# Fitting a minibinder to the strands of a DUF4369 protein

The surface in question is a stretch of beta strands and neighboring loops on a DUF4369 domain-containing protein from Cytophagales. A 78-residue minibinder covers it with a helix and a strand. Every structure and binding outcome here is computed; nothing has been measured.

Target sequence: MKYRSALLSGLVTLLSSVAHSQCVVSQDAKNRVITTCQFYAPKNGLLVNRPDRSQALTQVTFLGSEYLTYPIWQDGTLESGDPKKPIPCQIAFNIATNVVKCRFEGDEQEYEVQPEAFTIHDMRFTSQLRDKGSKTSRVYYMVLYAGKTRLLKQIRSNLSVVKRDAYSLEQSFDGTFINSKTYFIQRNNERLRVVNLSRKSVLGVLKDPTSQLDNYITQRKLDVNQLVDVVAYYDGFQK

Starting binder: MSKEKYRVTISVYDEDGNKKKEDTKDKYEPFTLSSALSYAFEYLSDPEMDKYDKLIIKTDDGNKWQILLKPKKKLKKK

Modelled complex:
């Protein structure tokens, strides 16, 4: 930890920003990922329209974080534009906001980027444009299988906040980041179709008029690796 | 891109999925988790807060936070 060096850089930054409203991700003694946030909130109730607008510094602690990984920064690559050469960098993937940040070797500056694809170690992510509006953001999906048929996984993080009442006085955390996973199958560049980890769902999404897939899947429930195998098998006779 | 003006929309829903409130504000600085929490805590202070189930906070530059407002004691649907 470079607190002394960060303090010197923080002095320069503090003159130009509101760095005091921050969330910090750390790990506790039980190896749990913890997010601690400080921010100003107006006083509650009908008194918020006072002339001086008093605010109170509030601190909350959540289990988990809005990022895919801990540590937040991971070695990876960016893939965008021409040429088709991966650009090595450190990547922070925020799965609550679907924002990708990178840091390049020799540069301490963080950049918010929208690559067409990126990797973090052995996890590869591809994207689709969410909207065709003015500043359309990309939605990122982990690629579990890629052929004529693709199997994709979207991971999202949602914050669950405990309402303030008598119970919150004795909580060790003020809330929890809850990750959810959604799987998609995409055939021949068609729209993404949601799929569950079950035989019924897979057969409902993949069209199998010859029952080859039906005979291949013998279990009612699938784990992720089995789903990958099923999609790869399907892709083999679809060609 | 650093400081850009953008709009932030806060939508509040009950457990049946009905939108109970919506508010839109112009912002000048980047909108972060701490900013979203500051807005959410205004609604957590609302006396009718027990009727709210989730908040969705969106920016027009594409960021979105979904904040679930669930008490741990709620065990059954009504």
């Amino acid at each position: 930890m470079k607190y002394r060096s960060a303090l010197l850089s923080g002095l320069v930054t503090l003159l130009s920003s509101v760095a005091h409203s921050q969330c910090v991700v750390s790990q506790d003694a039980k190896n749990r990922v913890i997010t601690t946030c400080q921010f100003y909130a107006p006083k509650n109730g009908l008194l918020v329209n006072r002339p001086d607008r008093s605010q109170a510094l509030t601190q909350v602690t959540f289990l988990g974080s809005e990022y895919l990984t801990y540590p937040i920064w991971q070695d990876g690559t960016l893939e965008s534009g021409d040429p088709k050469k991966p650009i090595p960098c450190q990547i922070a993937f925020n799965i609550a906001t679907n924002v990708v940040k990178c840091r390049f070797e020799g540069d301490e500056q963080e950049y918010e980027v929208q690559p067409e694809a990126f990797t973090i170690h052995d996890m590869r992510f591809t994207s689709q444009l969410r909207d065709k509006g003015s500043k359309t953001s990309r939605v990122y999906y982990m690629v579990l299988y890629a052929g004529k048929t693709r199997l994709l996984k979207q991971i999202r993080s949602n914050l669950s906040v405990v309402k303030r009442d008598a119970y919150s006085l004795e909580q060790s955390f003020d809330g929890t980041f809850i990750n959810s996973k959604t799987y998609f199958i995409q055939r021949n560049n068609e729209r993404l179709r949601v799929v569950n980890l079950s035989r019924k769902s897979v057969l409902g999404v993949l069209k199998d008029p010859t029952s080859q897939l039906d005979n291949y899947i013998t279990q009612r429930k699938l784990d992720v690796n089995q789903l990958v195998d099923v999609v790869a098998y399907y892709d083999g006779f679809q060609k | 891109m650093s400081k850009e003006k953008y709009r932030v929309t806060i939508s509040v829903y009950d457990e049946d999925g009905n939108k109970k409130k919506e508010d839109t504000k112009d912002k000048y600085e980047p909108f972060t988790l701490s900013s979203a929490l500051s807005y959410a805590f205004e609604y957590l202070s609302d006396p009718e807060m027990d009727k709210y189930d989730k908040l969705i906070i969106k920016t027009d530059d594409g960021n979105k936070w979904q904040i679930l407002l669930k008490p741990k004691k709620k065990l059954k649907k009504k």

The binder's first helix rests on target residues including C23, C37, F39 and F62, while its fourth strand pairs with the target's backbone at L159 and V161. Each candidate is compared with its parent, the best design up to that point.

## L37Y and I67V

Are L37Y and I67V worth making?

Prediction: Probably not; binding is expected to fall.

Binder L37 sits against target C37, F39 and F62. Tyrosine reaches V60 and V161 on the target but leaves C37, and the smaller valine at binder 67 only grazes V161. The pose shifts, and binder S38 loses its hydrogen bond to target Y40. Either mutation could be responsible.

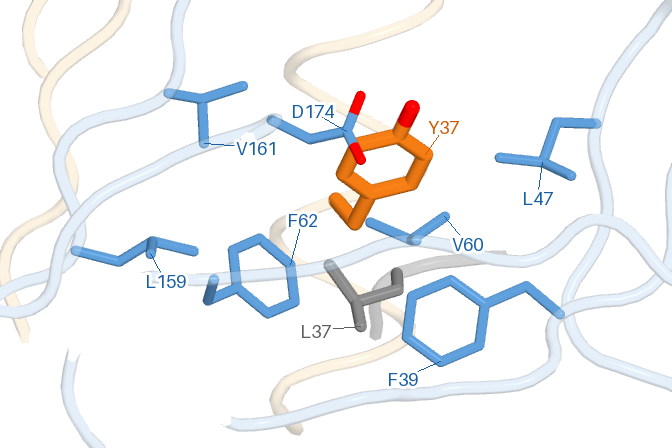
L37Y near target F39, V60, F62 and V161, with the old side chain gray, the new one orange and target residues blue. Here and below, any dashes link polar atoms that lie close in one sampled model; some don't hold up in repeat predictions, and the text doesn't count them.

## L33W

What happens to binding when the binder carries L33W?

Prediction: It probably deteriorates sharply.

Binder L33, on the first helix, nestles against target C23, C37 and E66. With tryptophan there, no reliable complex emerges, suggesting that the large ring cannot fit where leucine does.

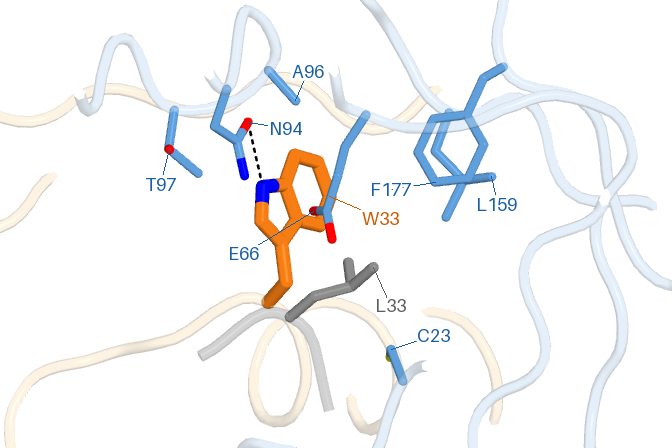
L33W near target C23, E66 and F177.

## Y52K and D61V

Do Y52K and D61V help or hurt?

Prediction: They are expected to hurt.

Both lie in binder loops. Position 52 has no consistent target contact before or after, and valine gives up D61's faint touch on target K135. Binder F41 loses target V60, but new backbone hydrogen bonds appear elsewhere, so the contacts offer no clear explanation.

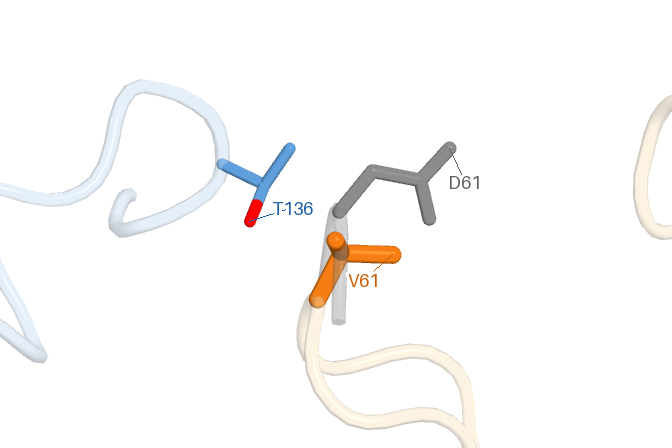
D61V near target T136.

## L33H and K64L

Are L33H and K64L likely to strengthen binding?

Prediction: No, they probably weaken it greatly.

Histidine puts a polar ring in binder L33's snug site, while leucine replaces a fourth-strand lysine that just brushes target A96 and T97. The model finds no convincing pose. Position 33 is the natural suspect, though neither mutation is tested alone.

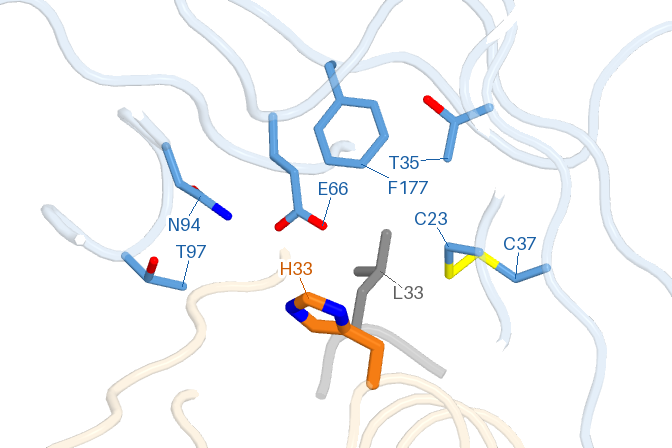
L33H near target C23, C37 and E66.

## L33H and Q66D

Is L33H worthwhile alongside Q66D?

Prediction: Probably not; the modelled binding drops.

Binder Q66 lies against target N158 and shares a backbone hydrogen bond with L159. Aspartate is shorter, charged and less suited to strands, so it may disturb that pairing while histidine disturbs the helix contact. The binder's placement becomes uncertain.

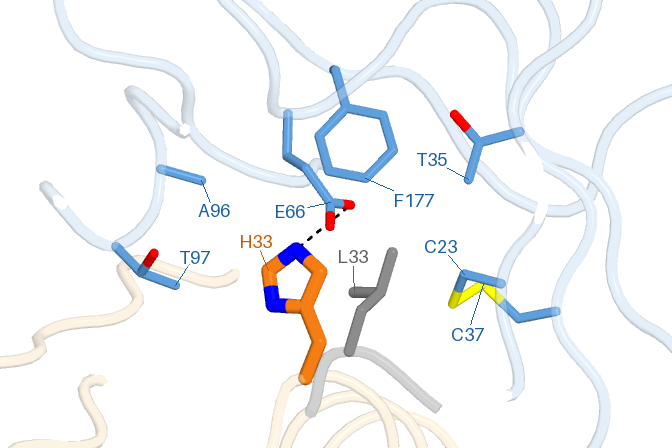
L33H near target C23, T35, C37 and E66.

## L37M and L68F

How does binding respond to L37M with L68F?

Prediction: It probably deteriorates a great deal.

Binder L68 hydrogen-bonds through its backbone to target L159 and V161 and rests on S160. Phenylalanine adds bulk there, while methionine replaces the branched leucine facing target F39 and F62. No dependable pose results, so keeping both positions hydrophobic appears insufficient.

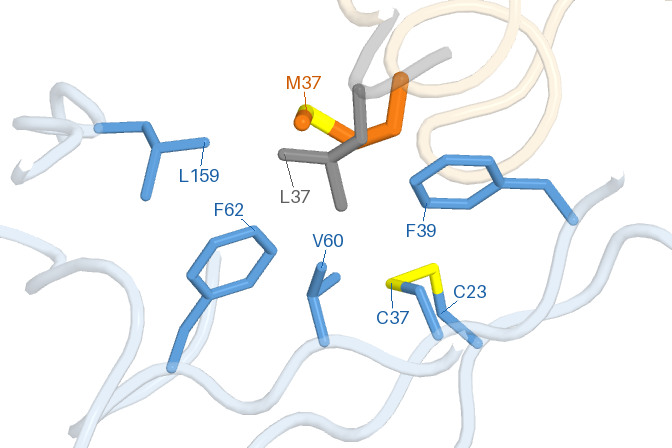
L37M near target C37, F39 and F62.

## L33Y and L37M

Does pairing L33Y with L37M hurt or help?

Prediction: It likely hurts.

These binder leucines sit one helical turn apart and both touch target C37. An aromatic ring and a flexible methionine may spoil their joint fit; the model cannot place the binder with confidence.

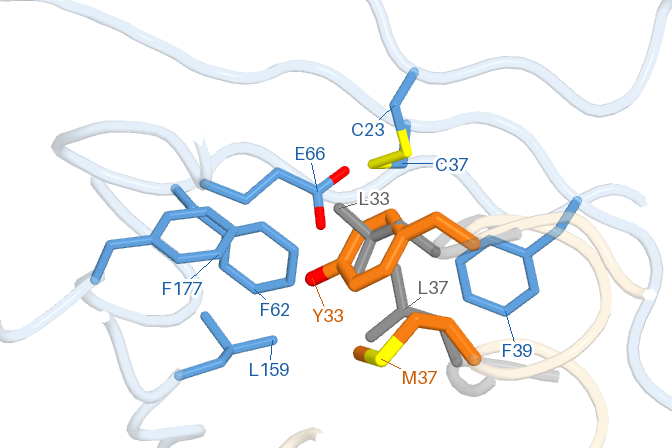
L33Y and L37M laid onto the parent's pose, near target C23, C37, F39 and F62.

## L33W and E42N

Is L33W with E42N likely to tighten binding?

Prediction: No, it probably becomes much weaker.

Binder E42 leans on target P42 from farther along the helix, and asparagine shortens that side chain. Again there is no trustworthy pose. L33W does this by itself, so little can be learned about E42N.

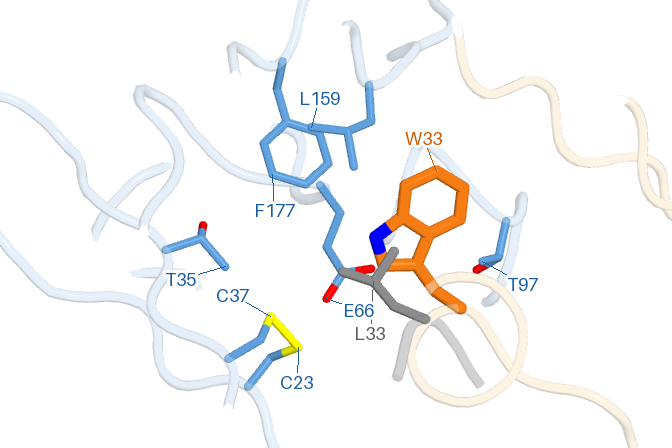
L33W near target C23, C37, E66 and F177.

## N63R and K70N

Are N63R and K70N worth a try?

Prediction: Probably, yes. A gain in binding is predicted.

On the fourth strand, binder N63 touches target T97. Arginine keeps that contact, extends to V99 and forms a salt bridge with E112. Binder position 70 loses its light contact with target V161 and V162. The new charge pair is a plausible cause, although the mutations are not separated. This candidate becomes the parent.

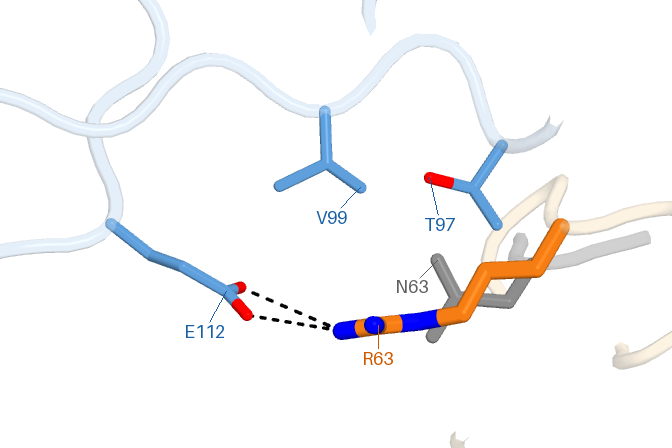
N63R near target T97, V99 and E112.

## M49G and Q66N

What do M49G and Q66N do to binding?

Prediction: It probably stays level.

Glycine removes the contact between binder M49, on the second helix, and target K163. Asparagine at binder 66 preserves the strand pairing and adds a hydrogen bond to target N158. The effects may cancel, or both may be small. The parent stays.

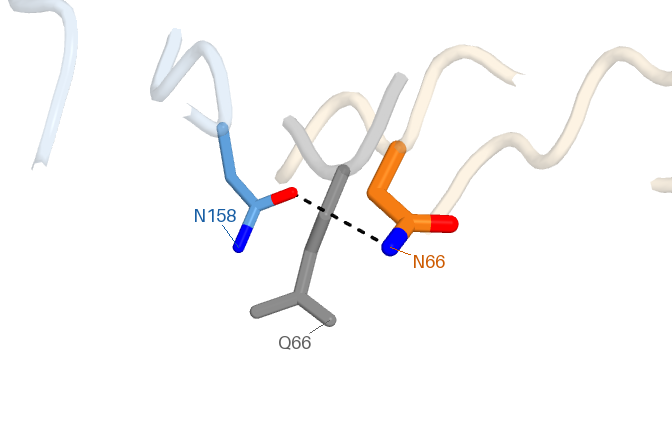
Q66N beside target N158.

## D23E and K74S

Do D23E and K74S hurt or help?

Prediction: Neither, by the model's estimate.

Binder positions 23, in the second strand, and 74, in a loop, have no lasting target contact before or after. The pose shifts and binder I67 picks up target L159, without evident benefit. Neither mutation is kept.

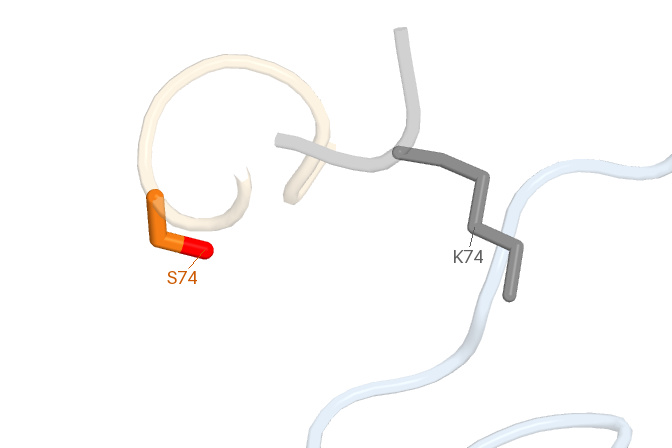
K74S with the parent laid onto the new pose and no target residue close enough to draw.

## K64R

Is K64R likely to strengthen binding?

Prediction: Yes, likely.

Binder K64 only skims target A96, T97 and R156. Arginine ends up near R156, a meeting of like charges that does not explain the gain. A new hydrogen bond from binder D60 to target S134 hints at an indirect effect. K64R joins the parent.

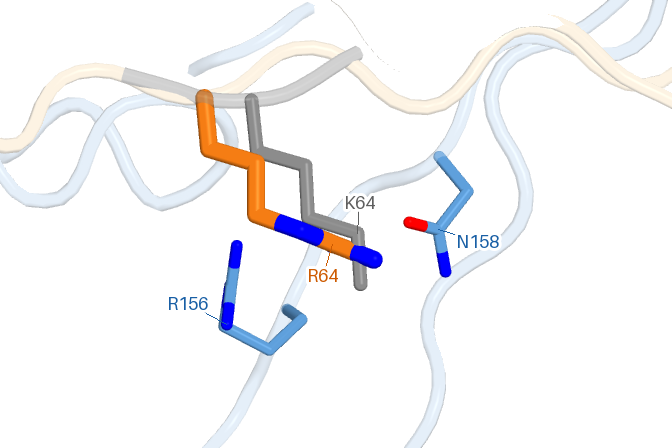
K64R near target R156 and N158.

## I67R and N70H

Is it worth introducing I67R and N70H?

Prediction: Probably not; a steep fall in binding is predicted.

Binder I67 lies on target L159 and V161, whereas binder N70 scarcely reaches V161. The candidate has no credible pose. Putting a charge against those hydrophobic side chains seems the likelier problem, but histidine may contribute.

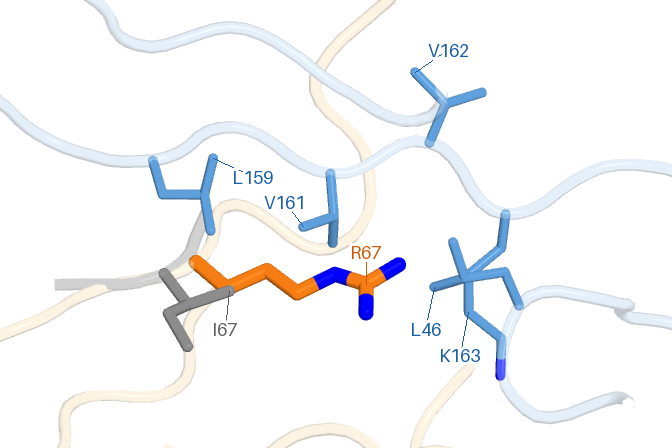
I67R laid onto the parent's pose, near target L46, L159, V161 and K163.

## S34W

What happens to binding with S34W?

Prediction: It probably deteriorates.

Binder S34 touches target S21 and Q22. Tryptophan adds contacts with target C23 and F39 and hydrogen bonds to the backbone of S21 and Q38. However, binder S38 loses its hold on target F39 and Y40, and binder F41 leaves target A41. The ring apparently makes its contacts at the expense of the rest of the helix.

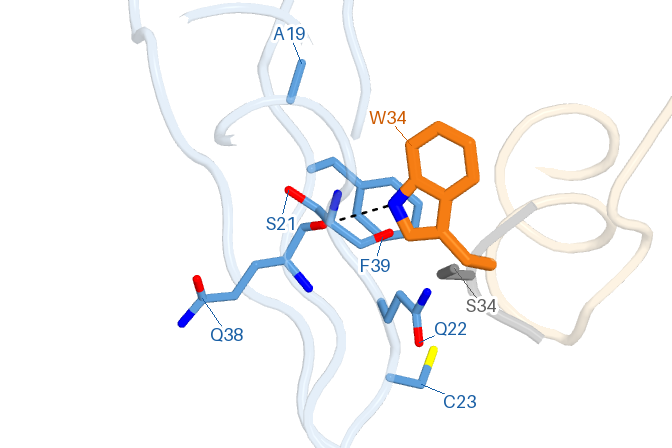
S34W near target S21, Q22, C23, Q38 and F39.

## L33D

Does L33D help or hurt?

Prediction: It is expected to hurt badly.

In this parent, binder L33 touches target C23, C37, E66 and F177. Aspartate would remove hydrophobic packing and bring a negative charge close to E66, which may explain why no reliable pose is found.

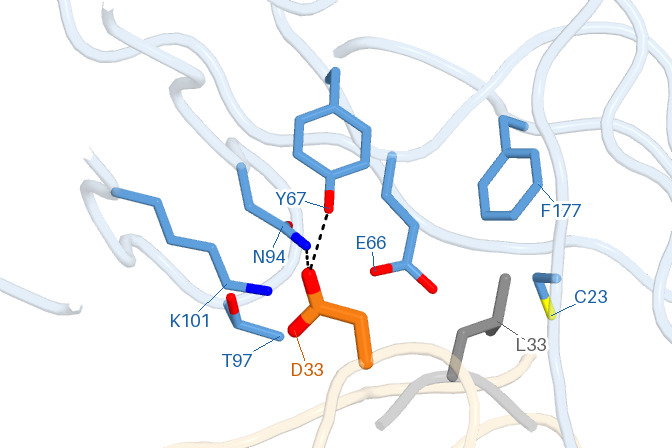
L33D near target C23, E66 and F177.

## L44M and K72E

Are L44M and K72E likely to strengthen binding?

Prediction: Yes, they probably do.

Binder position 44, on the first helix, makes a backbone hydrogen bond to target K163 as either leucine or methionine. In a binder loop, K72 has no regular partner, and glutamate just reaches target Q171. These small differences do not account for the gain. Both mutations are carried forward.

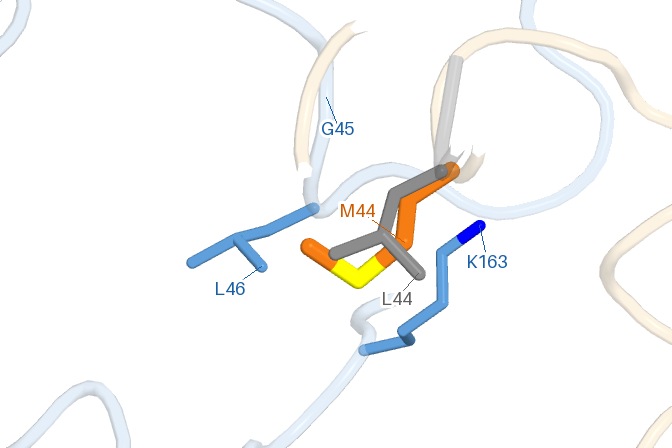
L44M near target G45, L46 and K163.

## The resulting design

The best design carries L44M, N63R, K64R, N70N's parent change K70N, and K72E. Its interface is modelled with confidence, and it is predicted to bind far better than the starting binder.

Final binder: MSKEKYRVTISVYDEDGNKKKEDTKDKYEPFTLSSALSYAFEYMSDPEMDKYDKLIIKTDDGRRWQILLNPEKKLKKK

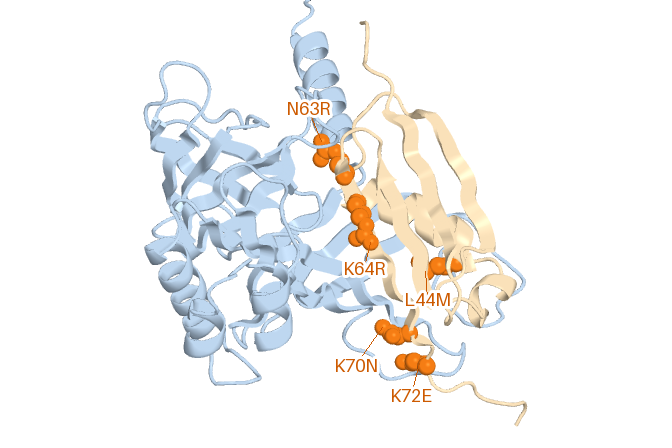
The final complex, with the target pale blue, the binder pale orange and the changed side chains as orange spheres.

## What this target wants

The predictions favor keeping the helix's hydrophobic face: binder L33 against target C23, C37 and E66, L37 against target C37, F39 and F62, and F41 over target F39 and V60. Small serines at binder 34 and 38 suit the close approach, with S38 hydrogen-bonding to the target's Y40 backbone. Avoid tryptophan at 33 or 34 and aspartate at 33. Every candidate replacing either leucine fares worse, though many carry a second mutation.

Along the binder's strand, the predictions favor preserving the backbone pairing of residues 66 and 68 with target L159 and V161, a hydrophobic I67 between them, and W65 hydrogen-bonded to target E66. Position 66 appears to accept either glutamine or asparagine.

The predicted gains come from around this core: arginine at binder 63 reaching target E112, introduced with K70N; arginine at 64; and M44 together with E72. Of these, only K64R is shown to improve the prediction on its own.